The surface this nanobody covers is a loop and its neighbouring helices and strand, rich in charged side chains, on rodent aldo-keto reductase family 1 member E2. Every structure and binding effect we discuss is a model's prediction, not an experimental finding.

Here is the target: GLPFLPHEKWTVNFKTAPLFWFSQPGEEDLPLDPNGMVKPSDTNFLDTWEAMEDLVIKGLVKDIGVSNFNHEQLERLLNKPDLKIKPVTNQIECHPYHTQKNLISFCKARDVSVTAYRPLGGSREGTDLLNNPTIQRIAKHYGKSCAQILIRFQIQRNLIVIPKSTNPNRIQENIQVFDFELTEDHMDEIMSLDRHLRLVTFPT

And here is the starting nanobody: QVQLVESGGGLVQAEGSLRLSCLVSGDNLLSKAMGWYRQAPGKQREFVARISKEGTADYADSVRGRFTISKDNSKKTLYLQMGSLQPEDTAVYYCRLDGRIVYWGQGTQVTVSS

Co-folded model of the target and the binder:
């Protein structure tokens, strides 16, 4: 299957929001709490980040990042007085119904990459981008699936994309998205679908 | 190995100007974001200004309009032009380079007398 794009690195695991993410050679999960989550919504997430920095310095993990940080949380982290390791990425919900334009610009201005999760939207009626008429029309124009359009949309915004599917035998077709390019007009049409619809919410 | 050396600090009267320099050795300035931070006596180090690898600048509210961050890639030097200096700008100013690992300089003292 094509879940292993040559220029993509799969070093992060989602659990809760906001999340701290770890990468360890050969490891898929980090033992953080009984539920496998770090709860960085309290005022102590900087102390947690320090502990994660020590893991990188000791060579126990390769890279660390965050998930679901808003601009205030990210600014606090980046301005930590003795910051040693920058978050490699901020993994956020991002799709045409929730384009995250301002947060993406904020992250890019600080050289923090952005990783889009739920790029195909939700599965509930009214949240399903695969059945959106605009997406369907654009997909027909390019001879591609709606999923391919949605993934290509994020790639053209210079985002890393994590599809939900874990079945590598059935996603190969949907990641063949490097043989076409959406026009500026089609990108604008897709951006115009934004209605600030957050599919995943987190307690704060 | 990456090293950052600040210079240009000193004593200046209120409303005066200074330009800080940060010479970078051992890395390509074009590939990394950089910034200035400061630490007043008894306080934690705080953000002053940053410049992205693409050249986009951002400033703390307390210095916006008075300070200008810039870089000269050919000289591998980051600058902070400080104008309209006030006594509350007195601090040790630190240069920072944002690779995967964050590098800090040794700091340069800026003292603003009234």
């Amino acid at each position: 299957g094509l879940p292993f794009l040559p220029h993509e690195k799969w070093t992060v695991n989602f659990k809760t929001a906001p999340l701290f993410w770890f990468s360890q050679p050969g490891e898929e999960d980090l033992p953080l709490d009984p539920n496998g989550m770090v709860k960085p919504s309290d005022t102590n997430f900087l102390d947690t980040w320090e502990a994660m920095e020590d893991l990188v310095i000791k060579g126990l993990v390769k890279d660390i990042g965050v998930s679901n940080f808003n601009h205030e949380q990210l600014e606090r982290l980046l301005n930590k007085p003795d910051l040693k390791i920058k978050p490699v990425t901020n993994q956020i919900e991002c799709h045409p119904y929730h384009t995250q334009k301002n947060l993406i610009s904020f992250c890019k201005a600080r050289d923090v990459s952005v990783t889009a999760y739920r790029p195909l939207g939700g599965s509930r009626e009214g949240t399903d981008l695969l059945n959106n008429p605009t997406i369907q029309r654009i997909a027909k124009h390019y001879g591609k699936s709606c999923a391919q359009i949605l993934i290509r949309f994020q790639i053209q915004r210079n985002l890393i994309v994590i599809p939900k599917s874990t079945n590598p035998n059935r996603i190969q077709e949907n990641i063949q998205v490097f043989d076409f390019e959406l026009t500026e007009d089609h990108m604008d049409e897709i951006m115009s679908l934004d209605r600030h619809l957050r599919l995943v919410t987190f307690p704060t | 190995q990456v090293q950052l050396v600040e210079s240009g600090g000193g004593l200046v009267q209120a409303e005066g100007s200074l330009r800080l320099s940060c010479l970078v050795s051992g890395d390509n300035l074009l590939s990394k974001a950089m910034g200035w931070y400061r630490q007043a006596p008894g306080k934690q180090r705080e953000f002053v200004a940053r410049i992205s690898k693409e050249g986009t600048a951002d400033y703390a509210d307390s210095v916006r309009g008075r300070f200008t961050i810039s870089k000269d890639n050919s000289k591998k030097t980051l600058y902070l032009q400080m104008g309209s200096l006030q006594p509350e700008d007195t601090a040790v100013y630190y240069c920072r380079l944002d690779g995967r690992i964050v590098y800090w300089g040794q700091g340069t003292q800026v003292t603003v007398s009234s």

Numbering runs sequentially along each chain, without an antibody scheme. Mutated residues always belong to the nanobody, and the partners they touch belong to the target. Each mutant is made from, and compared with, the best design so far, our working design.

We begin in CDR3 with R96H and I101M. R96 hydrogen-bonds to the backbone of target L78, while I101 grazes K84 and I85. The mutant ranks far worse, with no reliable pose. Histidine may be too short to reach that backbone, though methionine could also contribute.

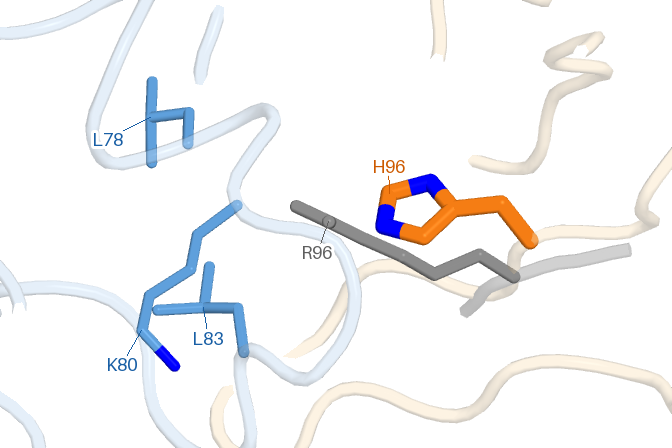
R96H is shown beside target L78, K80 and L83, with the old side chain gray, the new one orange and the target blue. The close-ups each come from a single predicted structure, whose polar contacts are dashed; the description keeps to bonds found in a majority of the models.

Next come R96I, D98E and G99E. R96 holds its bond to L78, D98 rests against target K86 in a salt bridge, and G99 brushes the same lysine. Together these are predicted to destabilize the complex severely, leaving its geometry uncertain. Isoleucine's side chain cannot donate a hydrogen bond, and extra negative charge near K86 apparently does not compensate.

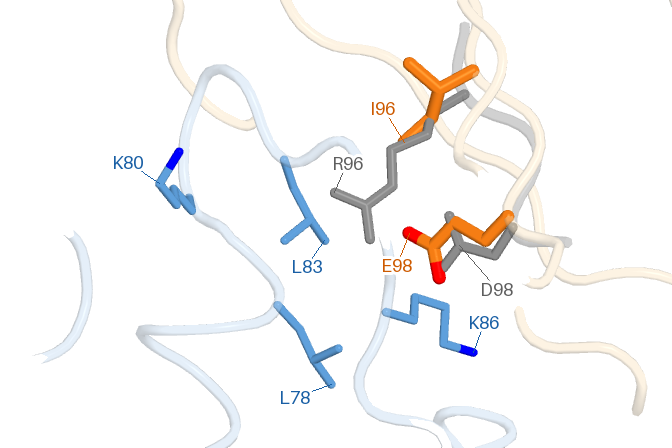
D98E and R96I appear with target L78, K80, L83 and K86.

Now take D58E, R96V and G99A. D58, in CDR2, pairs with target R110 but lies near the like charge of E75, and the other two meet L78 and K86. This mutant comes out far behind in the prediction. No dependable pose emerges, and losing the arginine is again a plausible cause.

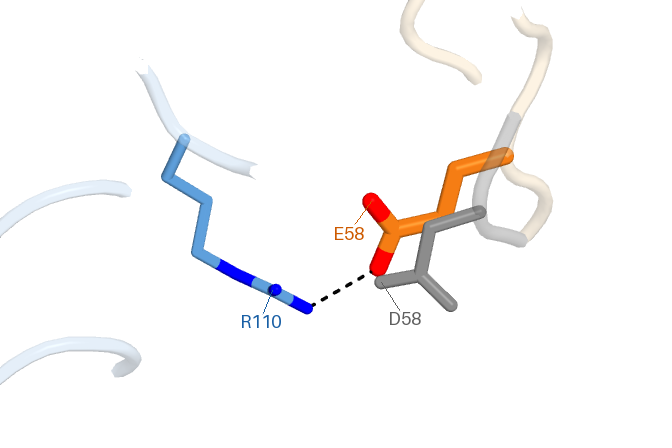
D58E is drawn beside target R110.

What about D98S with R100E? D98 pairs with K86, while R100, also in CDR3, hydrogen-bonds to the backbone of target K62 and joins K86 backbone to backbone. Predicted binding diminishes sharply, and the nanobody cannot be placed with confidence. Serine gives up a charge suited to K86, and glutamate may be repelled by nearby target D63.

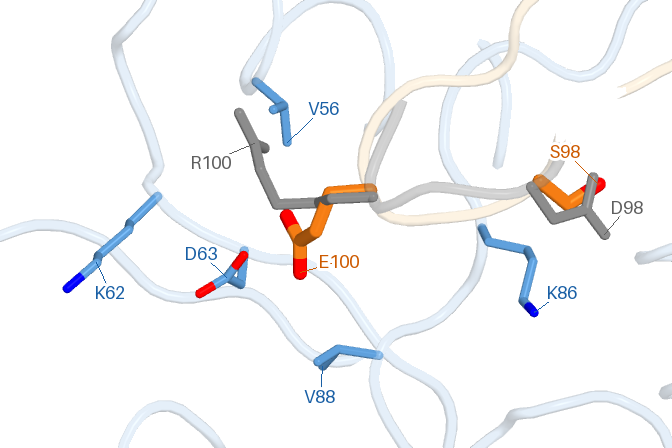
R100E and D98S, laid onto the working design's pose, appear with target K62, D63 and K86.

R50Y, D98Y and V102E span two loops. R50, in CDR2, forms a salt bridge with target E75 and leans on R110. D98 meets K86, and V102, in CDR3, lies against L83, K84 and I85, sharing a backbone hydrogen bond with K84. The ranking is much worse, with no settled pose. Removing salt bridges while putting charge into a snug, partly nonpolar contact could explain it.

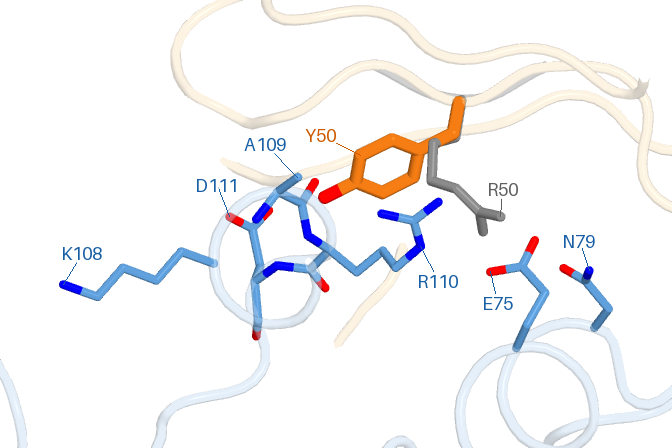
R50Y, overlaid on the working design's pose, is shown near target E75, N79 and R110.

Consider S52A, D98N and R100L. S52, in CDR2, only skims target A109 and D111, whereas D98 and R100 engage K86 and K62. The prediction puts this mutant far behind and leaves its contacts unresolved. Asparagine keeps aspartate's shape without its charge, and leucine has no polar tip, so lost polar contacts are a reasonable suspect.

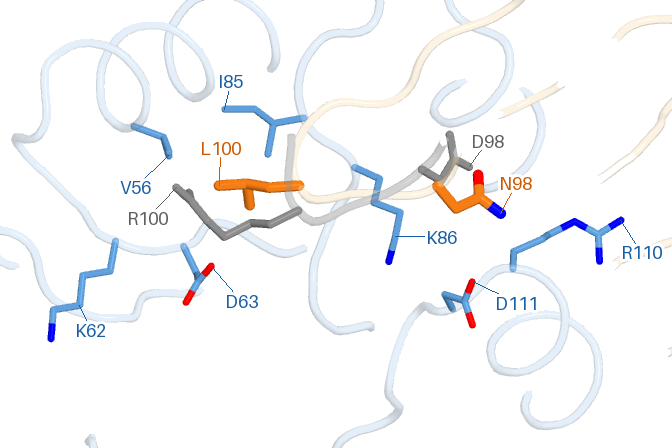
R100L and D98N appear with target K62, D63, I85 and K86.

We turn to S52R, K53R and G99Q. K53, in CDR2, rests on target D111, while S52 and G99 make only their glancing contacts. This one ranks worse. R52 now lies against A109, R53 forms a salt bridge with D111, and Q99 still just brushes K86. Elsewhere, the nanobody's R50 stops leaning on R110, although some like-charge encounters also disappear. The added bulk may shift CDR2, but the contacts do not clearly explain the loss.

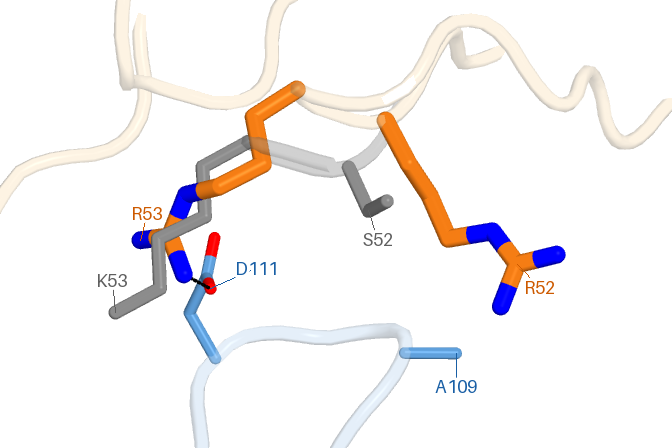
S52R and K53R are shown with target A109 and D111.

Then we have S52G, D58N and V102T, changing the light touch on A109 and D111, the salt bridge to R110 and the packing along L83 to I85. The combination is predicted to diminish binding greatly, and gives no trustworthy pose. Neutralizing position 58 may cost more at R110 than it relieves at E75, and threonine's hydroxyl may suit valine's site poorly.

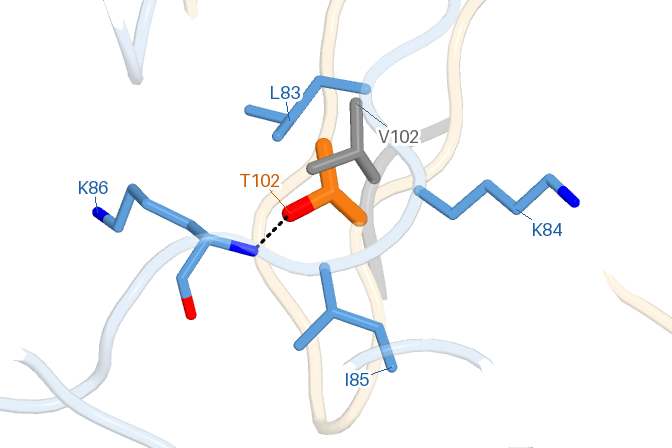
V102T is drawn against target L83, K84, I85 and K86.

R96P and I101L revisit the bond to L78 and the faint contact with K84 and I85. The pair ranks far worse, without a credible pose. The leucine swap is chemically mild, so suspicion falls on proline, which removes the hydrogen-bonding side chain and could distort the base of CDR3.

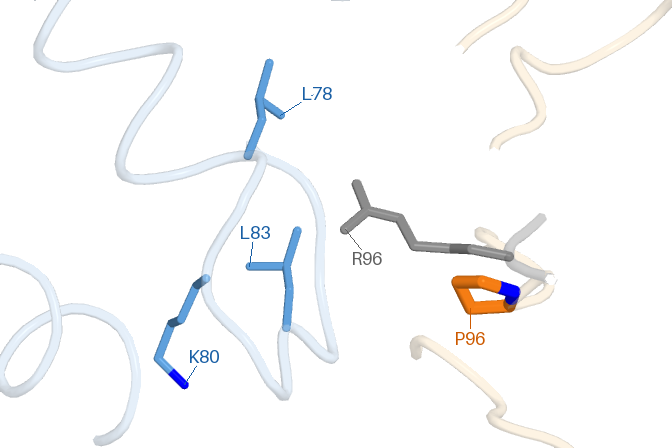
R96P, laid onto the working design's pose, appears with target L78, K80 and L83.

With K53H and D98Y, we change the residues resting on target D111 and K86. Strong destabilization of the complex is predicted, and the new contacts cannot be read. Both positions trade a charge complementary to their partner for a ring, which probably fits this charged surface less well.

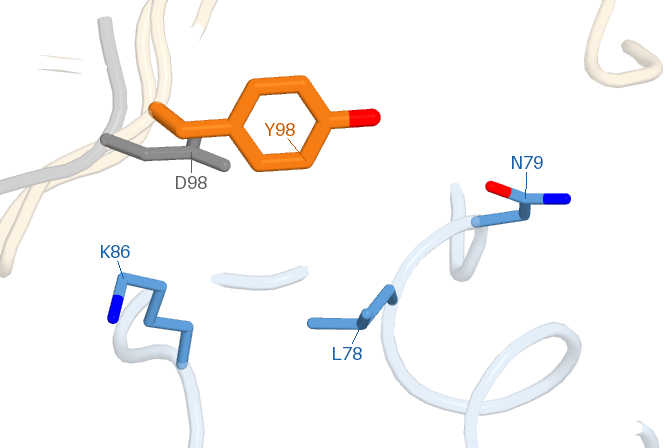
D98Y is shown near target L78, N79 and K86.

Next, R50F, K53Q and V102S alter the salt bridge to E75, the contact with D111 and the packing along L83 to I85. The mutant falls far behind in the prediction, its placement unclear. Phenylalanine cannot replace a salt bridge, and serine may be too small and polar to stand in for valine.

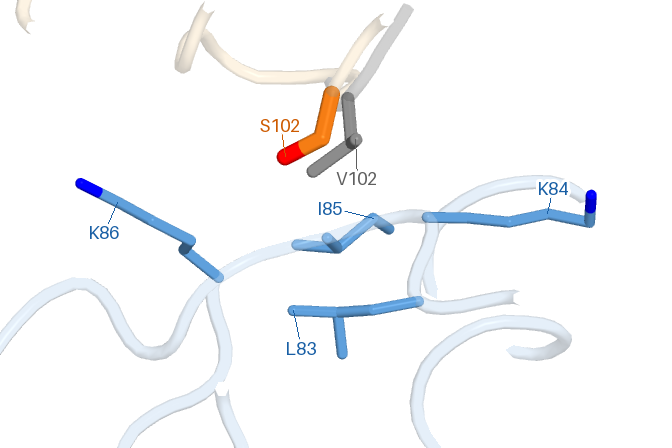
V102S appears beside target L83, K84, I85 and K86.

Now look at K32H, G99M and V102I. K32, in CDR1, has no steady partner, G99 grazes K86, and V102 lies along the target loop. This mutant ranks better and becomes the working design. H32 and M99 only brush D111 and K86, respectively, I102 keeps valine's contacts, and the nanobody's D98 loses its packing against K86. Those contacts offer no clear reason for the gain.

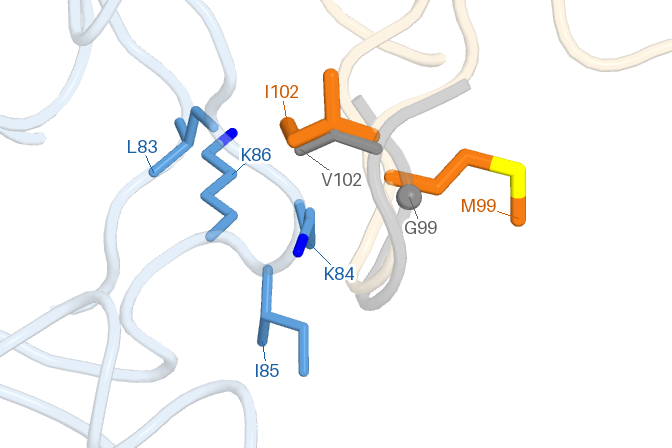
V102I and G99M are drawn with target L83, K84, I85 and K86.

On that background come A33V and I102V. A33, in CDR1, makes a backbone hydrogen bond to target D111, and I102 covers L83, K84 and I85. The pair is predicted to boost binding greatly, so we carry both forward. V33 now presses against R110 in place of that bond, while V102 keeps L83 and K84 but lets go of I85. The nanobody's K53 gains a salt bridge to D111, its E54 no longer crowds that acid, and its D98 settles against K86 again. A slightly larger residue at 33 may seat the loops better, though the mutations are not tested separately.

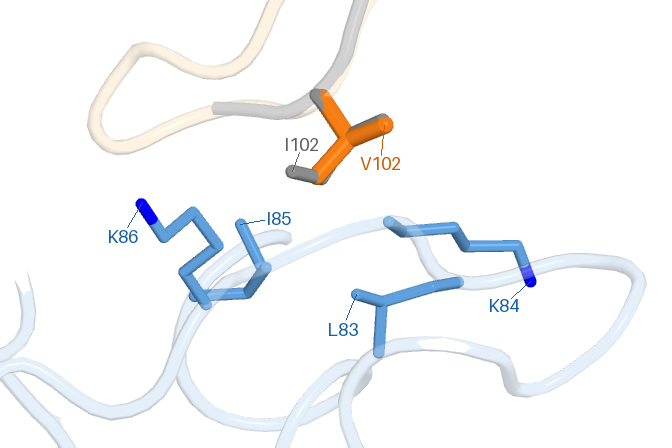
I102V is shown against target L83, K84, I85 and K86.

From here we try R50Y, R96D and I101W. R50 now hydrogen-bonds to target N79 as well as meeting E75 and R110, R96 holds L78, and I101 skims K84 and I85. The result ranks much worse and has no reliable pose. Aspartate cannot donate arginine's hydrogen bond and tyrosine lacks its charge, so either loss might be responsible, as might tryptophan's bulk.

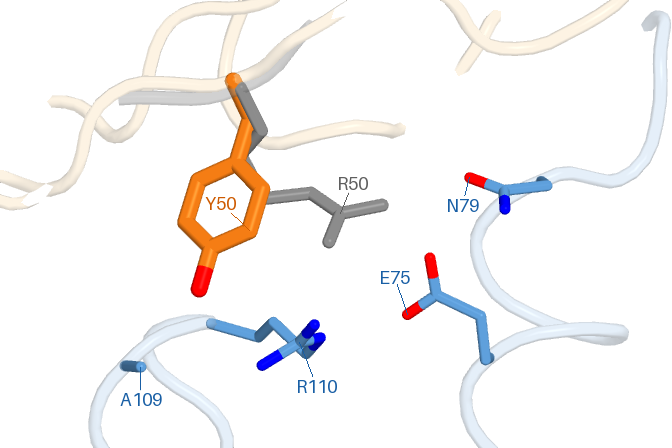
R50Y, overlaid on the working design's pose, appears with target E75, N79, A109 and R110.

V33W and R50E change two residues lying against target R110, with R50 also bonding to E75 and N79. They are predicted to destabilize the complex heavily, and no convincing arrangement remains. Glutamate might attract R110, but it would also face E75, and tryptophan may simply be too large.

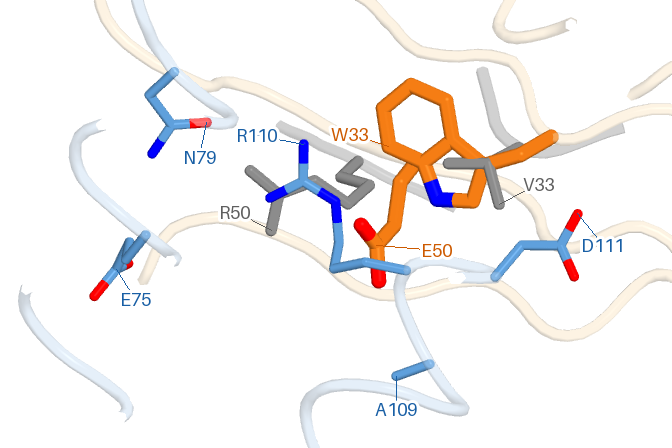
R50E and V33W are shown among target E75, N79, R110 and D111.

What happens with R96I, D98K and V102I? The old residues touch L78, K86, and L83 with K84, respectively. This mutant comes out far behind in the prediction, with its pose in doubt. Isoleucine at 102 is tolerated in an earlier design, so the likelier problems are losing R96 and setting a lysine against target K86.

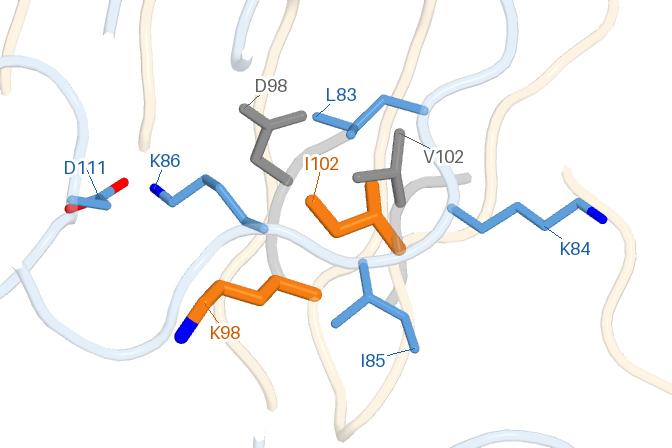
V102I and D98K appear with target L83, K84, I85 and K86.

Now pair E54D with V102I. E54, in CDR2, has no steady contact, and V102 rests on L83 and K84. The ranking is essentially unchanged, and we keep the working design. D54 also finds no partner and I102 reproduces valine's contacts, though the nanobody's D98 again loses its packing on K86. Either side chain seems acceptable at 102, which points indirectly to A33V as the source of the earlier large gain.

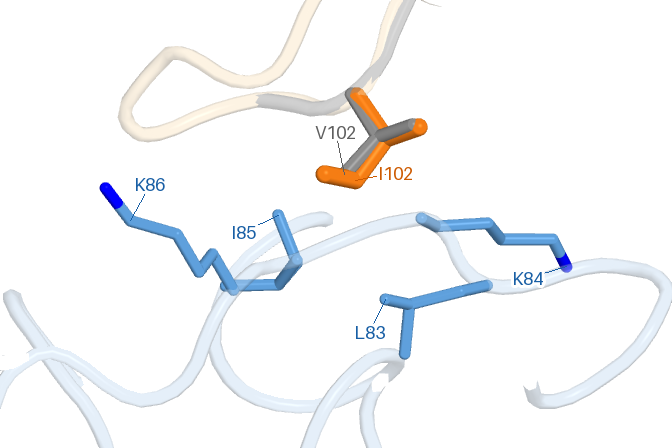
V102I is drawn beside target L83, K84, I85 and K86.

The best design overall therefore carries K32H, A33V and G99M, and ranks far better than the start. Here is its sequence: QVQLVESGGGLVQAEGSLRLSCLVSGDNLLSHVMGWYRQAPGKQREFVARISKEGTADYADSVRGRFTISKDNSKKTLYLQMGSLQPEDTAVYYCRLDMRIVYWGQGTQVTVSS

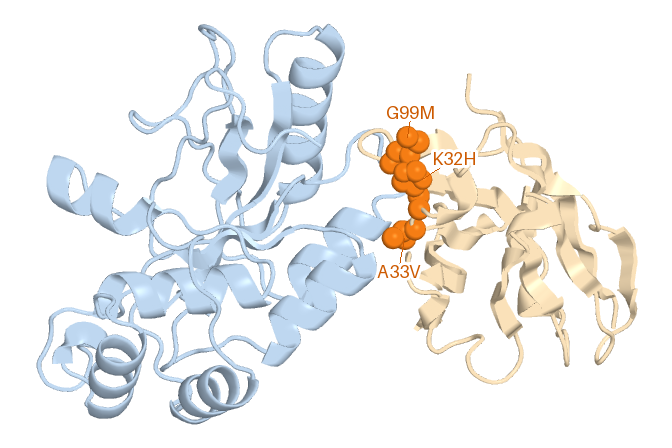
The whole final complex shows the target in pale blue and the nanobody in pale orange, with the side chains changed by K32H, A33V and G99M as orange spheres.

So what does this target want from a binder? The predictions favor a close fit along its loop: framework Y37 and F47 on target N79, framework Q44 and R45 on P81, and hydrogen bonds from the nanobody's R96, R100, V102 and W104 to the target backbone. Around these they favor complementary charges, with the nanobody's R50, K53, D58, D98 and R100 facing target E75, D111, R110, K86 and D63, respectively. They also favor modest nonpolar side chains: valine at 33, and valine or isoleucine at 102. Because the mutations come in groups, individual blame remains an inference, but the predictions argue against replacing R50, R96 or D98, making 102 polar, or putting a bulky ring at 33.